# Fitting a minibinder to a maturase-domain protein

How can a small helical protein cover an exposed hydrophobic surface while accommodating the charged groups around it? Here, leucines and aromatic rings lie along the target's strands, loops and helices, with lysine and arginine nearby. The target is a group II intron maturase-specific domain-containing protein from a Planctomycetaceae bacterium, possibly just one domain of it.

Target sequence: MELLSLTFLGFTLRYDRDRFGRGRRYLNVFPSAKAQARARERLRELTGPQRNFVPITVMVNDVNRWLGGWGNYFRHGYPSAVFTQLNWSVVQRLTRRLKRRSDRPYRIPAGESSVAHLQRLGLRLLRTTTG

Starting minibinder, 84 residues: DDDFLDEFFDFASGSSFMSLFMRKLREYFDELMEERGSDEFTKSDFKKVFKKMFKYFKKNYKDYSKKDKKALKFIKKFYKDFNQ

In silico complex, binder last:
Amino acid sequence: MELLSLTFLGFTLRYDRDRFGRGRRYLNVFPSAKAQARARERLRELTGPQRNFVPITVMVNDVNRWLGGWGNYFRHGYPSAVFTQLNWSVVQRLTRRLKRRSDRPYRIPAGESSVAHLQRLGLRLLRTTTG
Amino acid sequence: DDDFLDEFFDFASGSSFMSLFMRKLREYFDELMEERGSDEFTKSDFKKVFKKMFKYFKKNYKDYSKKDKKALKFIKKFYKDFNQ
């Protein structure tokens, strides 16, 4: 049985067909499942309850440095679905951290989304639009 | 391997060399698949593409920065380990 995909340098290389429309084959390139799992693990380490003592602005900065580097490495081929999923996980984790204080819960201002609020705190998410 | 990727990540991230490498990789894959008429790709096809890749990058090796030379050496090591 010949394989449709390989993992190399943290990328999945997969010879795919265009989903609809033309049906042409192309080389799809995106972060591997292992790389995605490691990213989620790193995010958990940066934002977990063991770091509750870290000020939110410092934590956002730490996430920015890591996320920016991760995105710069993996921005080849067709990463936008993976980037969208990782962005959502980042927002989820940081929102949970904002609300996770036993004595002084943080409140997001009324009428503001979690994403908008985190971005005002300095969060820089991965770009997911094609250039 | 996960440990190998961590080392490579630090110096390859955002480099113009890595962008060129991934672009040529896609180009050589597309060329090979067009020659074959859209068959499924195999490990043998991967090896053929990488032979072309290393030949291309070897041509200008002397002119590469220290960082780019290091990146190429890591890629060759990973390819050798992958290829067994």
């Amino acid at each position: 049985m010949e394989l449709l995909s390989l993992t190399f340098l943290g990328f999945t290389l997969r010879y795919d067909r265009d989903r609809f429309g033309r049906g042409r084959r192309y080389l799809n390139v995106f972060p591997s499942a292992k790389a995605q799992a490691r990213a989620r693990e790193r995010l958990r380490e940066l934002t977990g309850p063991q770091r509750n003592f870290v000020p939110i602005t410092v934590m956002v900065n730490d996430v920015n440095r890591w996320l920016g580097g991760w995105g710069n490495y993996f921005r080849h081929g067709y990463p936008s679905a993976v980037f969208t999923q990782l962005n959502w996980s980042v927002v989820q984790r940081l929102t949970r951290r904002l609300k996770r204080r036993s004595d002084r819960p943080y409140r997001i201002p009324a009428g503001e989304s979690s994403v908008a609020h985190l971005q005002r705190l300095g969060l820089r998410l991965l770009r997911t639009t094609t250039g | 391997d996960d440990d190998f990727l961590d080392e490579f990540f630090d110096f390859a991230s955002g480099s113009s060399f890595m962008s060129l490498f991934m672009r040529k990789l896609r180009e050589y894959f597309d060329e090979l698949m067009e020659e074959r008429g859209s068959d499924e790709f195999t490990k043998s096809d991967f090896k053929k593409v990488f032979k072309k890749m290393f030949k291309y990058f070897k041509k200008n090796y002397k002119d590469y920065s220290k960082k780019d030379k290091k990146a190429l050496k890591f890629i060759k090591k990973f390819y050798k380990d992958f290829n067994q």

All structures are computer models of the two proteins together, and every binding outcome is predicted from them rather than measured. Each mutant is made from, and compared with, the best design so far, called the working design.

## Helices 1 and 2 and the target's helical side

Problem: What happens when D6Y and F9N in binder helix 1 accompany I75F in helix 4?

Solution: The mutant is a poorer predicted binder and is dropped. Tyr6 packs against target Arg38 but cannot reproduce aspartate's salt bridge. Asn9 only grazes target Tyr73, whereas phenylalanine covers Gly69, Trp70 and Tyr73. Position 75 loses target Leu9. Any of these losses could contribute.

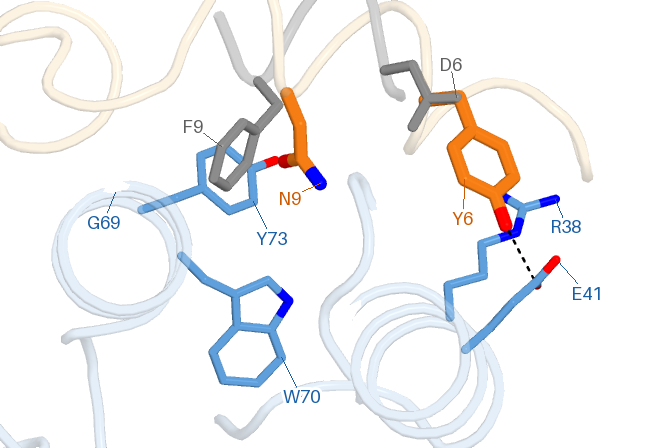
F9N and D6Y near target Arg38, Trp70 and Tyr73, with old side chains gray, new ones orange and target residues blue. Dashes in these pictures mark polar contacts in a single prediction; the description keeps to bonds found in a majority of the models.

Problem: How does F9H fare alone?

Solution: The prediction is about level, so Phe9 stays. Histidine loses target Gly69 but still lies against Trp70 and Tyr73, suggesting that a more polar ring can serve here.

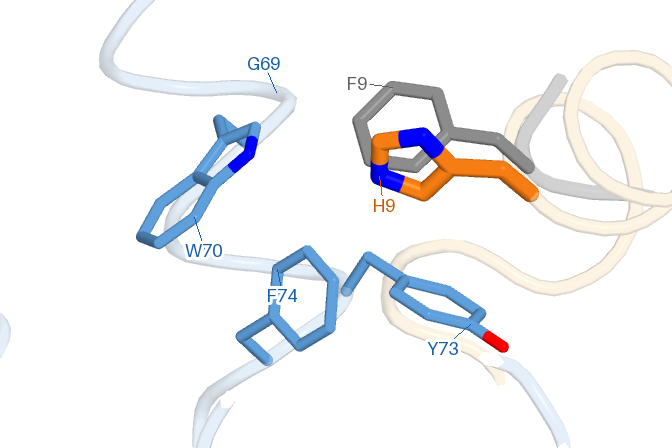
F9H beside target Gly69, Trp70, Tyr73 and Phe74.

Problem: What follows from M22L and R26E in helix 2, with E40R in the next loop?

Solution: The combination is computed to be roughly neutral and is set aside. Leu22 keeps methionine's partners, target Phe11 and His76. Position 26 shifts from target Val29 to Leu27, and Arg40 reaches target Glu2 and Leu4. New contacts do not guarantee a predicted gain.

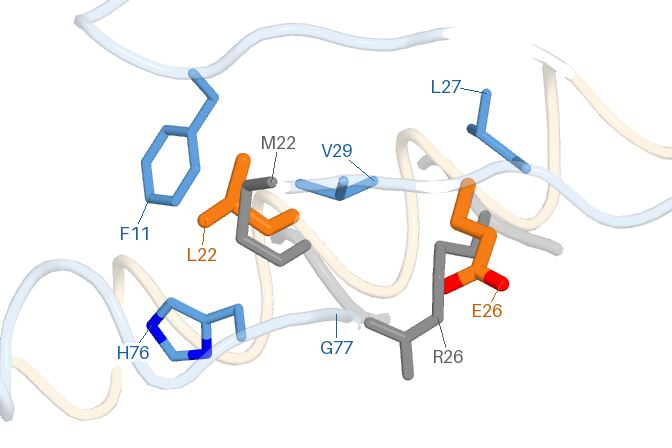
M22L and R26E near target Phe11, Leu27, Val29 and His76.

Problem: Does removing a charge from helix 1 with D6S matter?

Solution: Predicted binding hardly moves, and Asp6 is retained. Serine gives up the salt bridge to target Arg38, so that pairing appears dispensable, perhaps because binder Asp2 also engages the arginine.

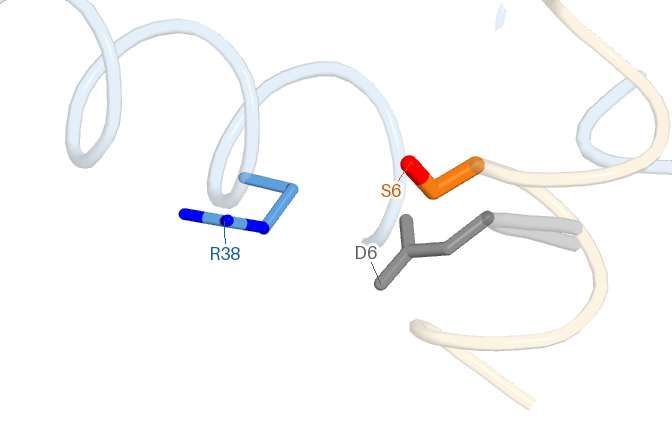
D6S beside target Arg38.

Problem: What about D2F, which puts an aromatic ring near the start of helix 1?

Solution: The mutant is comparable by the score and is not kept. A salt bridge to target Arg38 gives way to packing against Lys34 and Arg38, whose long carbon chains may offer the ring some compensation.

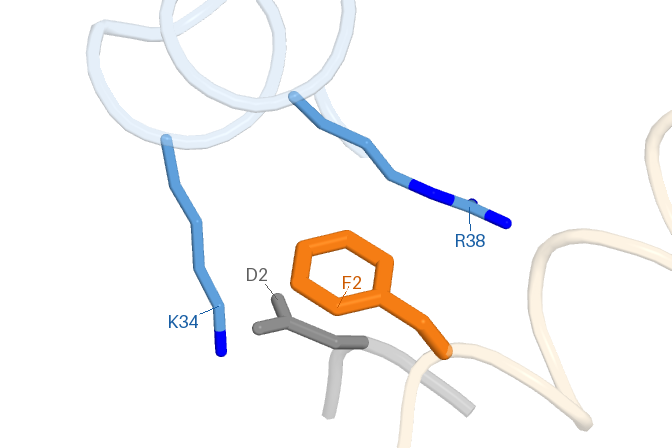
D2F with target Lys34 and Arg38.

Problem: In helix 2, M22H exchanges a flexible side chain for a polar ring. What results?

Solution: This replacement is predicted to stabilize the complex and enters the working design. Histidine touches target Phe11 and His76, just as methionine does. Elsewhere, binder Phe21 gains target Leu9, binder Leu25 gains target Leu27, and binder Asp1 pairs with target Lys34. The ring may help its neighbors settle against the target.

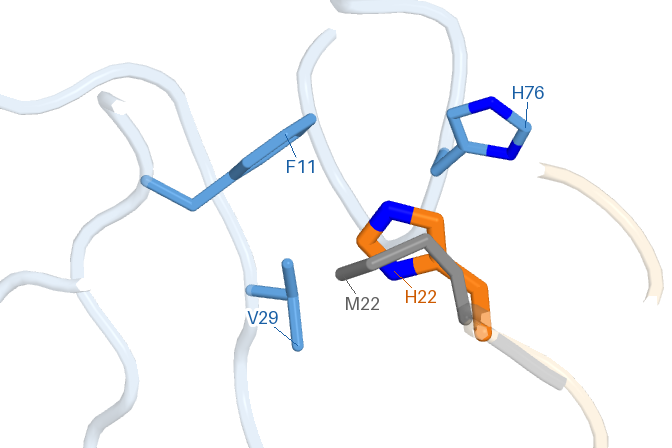
M22H among target Phe11, Val29 and His76.

## Around target Leu9 and Tyr73

Problem: What is the effect of F8L in binder helix 1?

Solution: The change is computed to be unfavorable, and binder Phe8 stays. Leucine still reaches target Leu9 and Tyr73, but binder Leu25 loses target Leu13 and binder Phe82 loses target Phe8. The larger, flat ring may support packing beyond its own site.

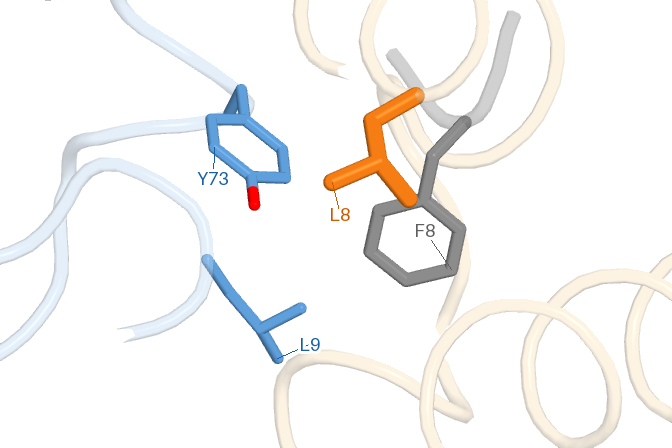
F8L beside target Leu9 and Tyr73.

Problem: Does lengthening an acidic side chain with D2E make a difference?

Solution: The prediction is essentially unchanged, so Asp2 remains. Glutamate keeps the salt bridge to target Arg38 but only packs against Lys34, with which aspartate also forms a charge pair. Either acid seems acceptable.

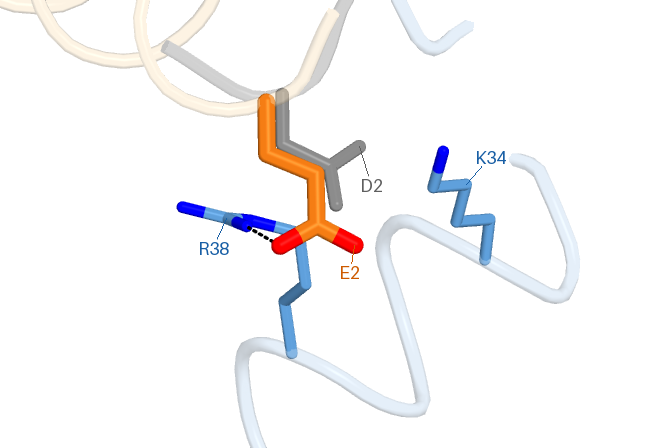
D2E near target Lys34 and Arg38.

Problem: How does helix 1 respond to the extra bulk of A12L?

Solution: The mutant is a similar predicted binder and is not adopted. Leucine, like alanine, rests on target Tyr73. Binder Ser13 and Met18 gain contact with that ring while binder Phe8 loses it, along with target Leu9, so packing seems merely redistributed.

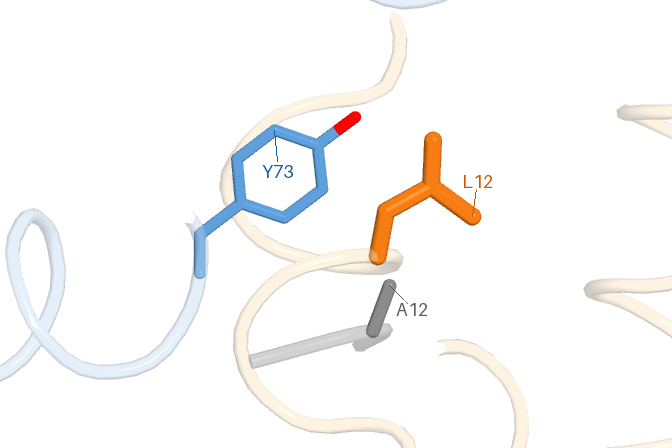
A12L next to target Tyr73.

Problem: What if L25Q brings a polar amide into helix 2?

Solution: The computed effect is negligible, and Leu25 stays. Glutamine keeps target Leu13 but loses Leu27. Binder Phe29 now also meets target Leu13, which may offset the loss.

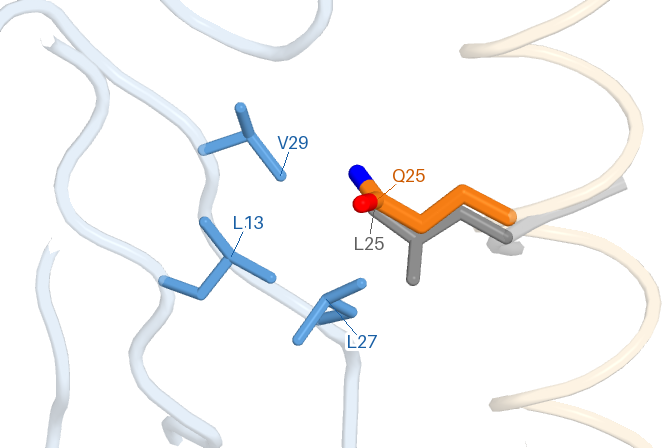
L25Q with target Leu13, Leu27 and Val29.

Problem: In helix 4, F78L trades one hydrophobic side chain for another. How does it compare?

Solution: It is predicted to destabilize the complex and is discarded. Phenylalanine spans target Phe8 and Leu9, whereas leucine reaches only Phe8. The ring's reach probably matters as well as its hydrophobicity.

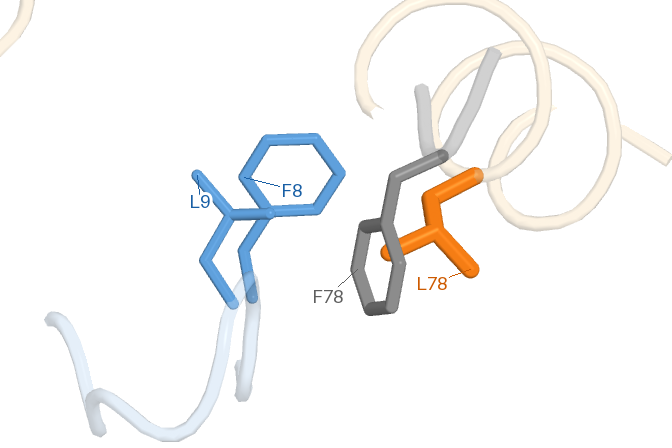
F78L beside target Phe8 and Leu9.

## The target's strands and the binder's central loop

Problem: What comes of combining F8L with F29M in helix 2 and T42V in the loop?

Solution: This mutant is inferior by the score, so the working design stands. Leu8 retains target Leu9 and Tyr73, Met29 retains target Tyr15 and Leu27, and Val42 brushes target Leu4. Binder Ser13 loses its hydrogen bond to the backbone of target Gly69. F8L is unfavorable alone and may explain the result, leaving the other replacements unresolved.

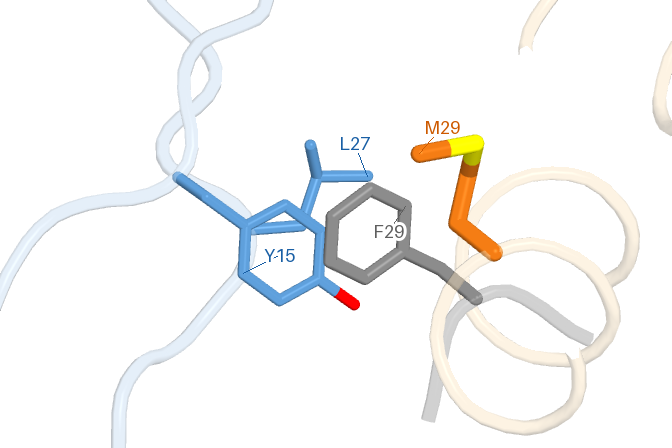
F29M against target Tyr15 and Leu27.

Problem: How do the loop replacements S13A and T42S fare with F46L in helix 3?

Solution: Together they leave predicted binding much the same, and none is kept. Ala13 trades the hydrogen bond to target Gly69 for packing on Asn72 and Tyr73. Ser42 skims the target's amino terminus, while Leu46 holds target Leu6 but loses Leu13. Gains and losses may cancel.

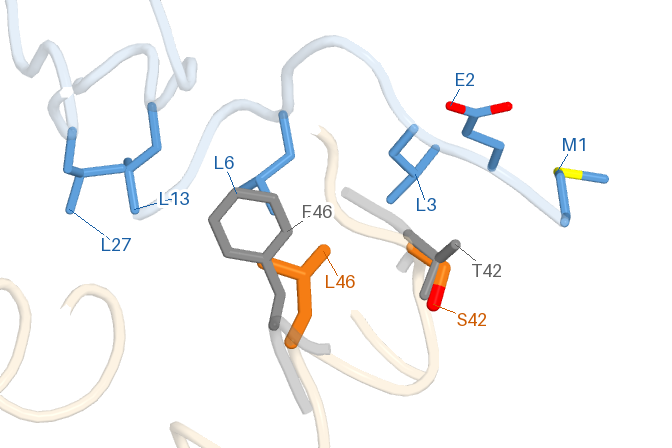
F46L and T42S near target Met1, Glu2, Leu3, Leu6 and Leu13.

Problem: D39V makes an acidic loop position hydrophobic. What does that do?

Solution: The mutant is a better predicted binder and becomes the working design. Aspartate's salt bridge to target Arg17 and backbone hydrogen bond to Arg25 give way to valine packing against target Tyr15 and Arg25. Binder Phe29 also gains a backbone hydrogen bond to target Tyr15. Nonpolar contact may suit this edge, although the accompanying rearrangement could matter too.

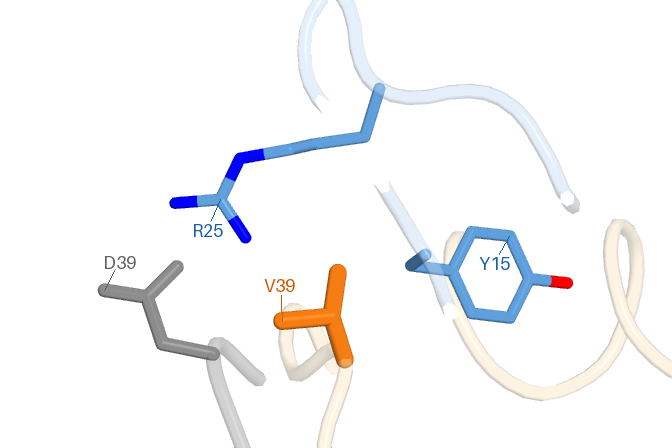
D39V near target Tyr15 and Arg25, with the old binder laid onto the new pose.

## Helix 2 and the edges of the site

Problem: With Val39 in place, what does restoring methionine through H22M do?

Solution: The reversal is computed to be unfavorable, so His22 stays. Both side chains meet target Phe11 and His76, but with methionine, binder Phe21 loses target Phe8 and Leu9. This again suggests an effect through neighboring packing.

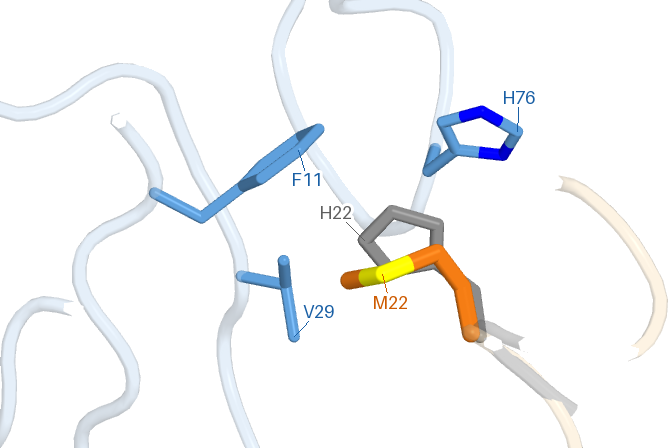
H22M among target Phe11, Val29 and His76.

Problem: What is the result of D6E in helix 1 with M18V and R26M in helix 2?

Solution: This is a far poorer predicted binder and is rejected. Beforehand, Asp6 pairs with target Arg38, Met18 lightly touches target Tyr73 and His76, and Arg26 rests on target Leu27. The mutant cannot be placed reliably on the target, so contacts cannot explain the decline.

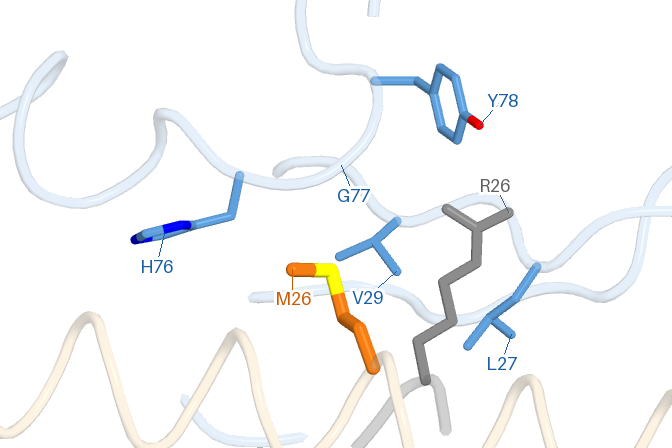
R26M with target Leu27, Val29, His76 and Tyr78.

Problem: How do D2E and F9Q in helix 1 combine with F41P in the central loop?

Solution: The set is computed to be favorable and is carried forward. Glu2 forms a salt bridge with target Arg38, where aspartate in the working design only grazes Lys34. Gln9 keeps phenylalanine's contacts with target Tyr73 and Phe74. Pro41 retains only target Tyr15, giving up broad packing and a backbone hydrogen bond to target Leu3, while binder Glu40 gains a salt bridge to target Arg25. Proline may reshape the loop, but no single replacement can be credited.

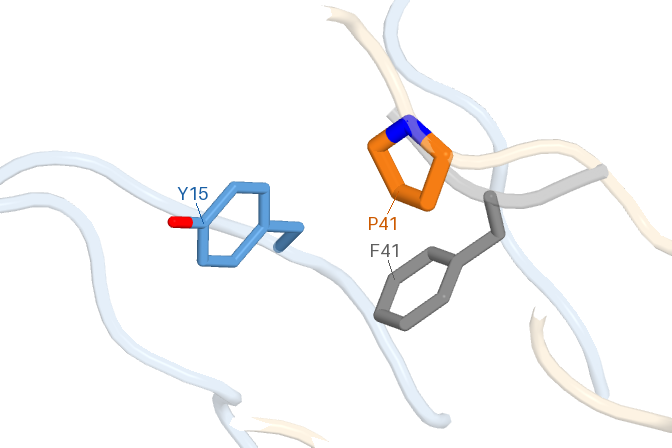
F41P beside target Tyr15, with the old binder laid onto the new pose.

Problem: What does H22M do in this new setting?

Solution: Methionine is again predicted to destabilize the complex, and histidine is retained. Contacts with target Phe11 and His76 persist, but binder Phe21 loses target Leu9 and binder Leu25 loses target Leu27, undoing packing that M22H brings. Binder Lys43 also loses target Leu6.

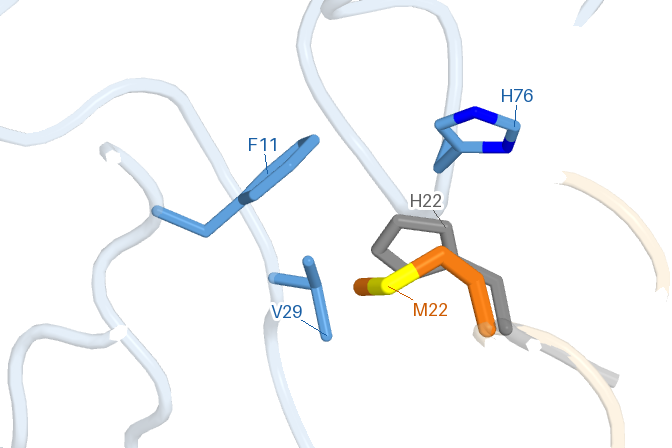
H22M beside target Phe11, Val29 and His76.

## The whole interface

The best design overall carries D2E, F9Q, M22H, D39V and F41P. It is a far better predicted binder than the start, and its interface is modeled with confidence.

Final sequence: DEDFLDEFQDFASGSSFMSLFHRKLREYFDELMEERGSVEPTKSDFKKVFKKMFKYFKKNYKDYSKKDKKALKFIKKFYKDFNQ

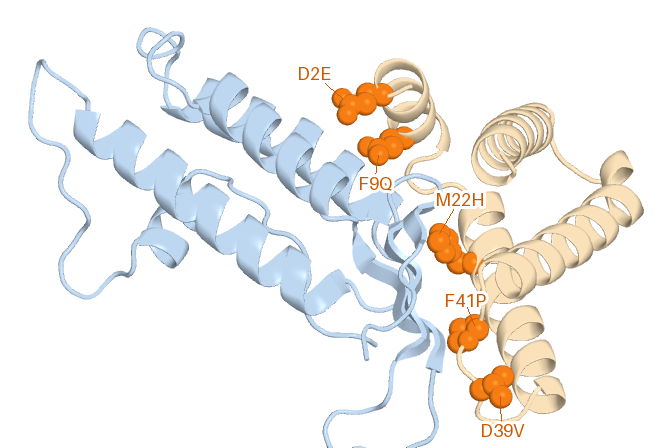
The final complex, with the target pale blue, the binder pale orange and side chains that differ from the start as orange spheres.

The predictions favor broad hydrophobic coverage of target Leu6, Phe8 and Leu9, supplied by binder Phe8, Phe21, Phe46, Phe50, Ile75, Phe78, Tyr79 and Phe82. Binder Leu25, Phe29 and Met33 extend that coverage across target Leu13, Tyr15 and Leu27. Histidine is preferred at binder position 22, opposite target Phe11 and His76, and valine is preferred to aspartate at 39, although its direct contacts do not persist in the final model.

Near target Arg38, acids at binder positions 2 and 6 fit, though either can be removed singly from the starting design at little predicted cost. Position 9 tolerates histidine against target Tyr73, while Gln9 and Pro41 are supported only as a set with Glu2. The predictions argue against shrinking binder Phe8 or Phe78 to leucine, restoring Met22, combining D6Y, F9N and I75F, and especially combining D6E, M18V and R26M.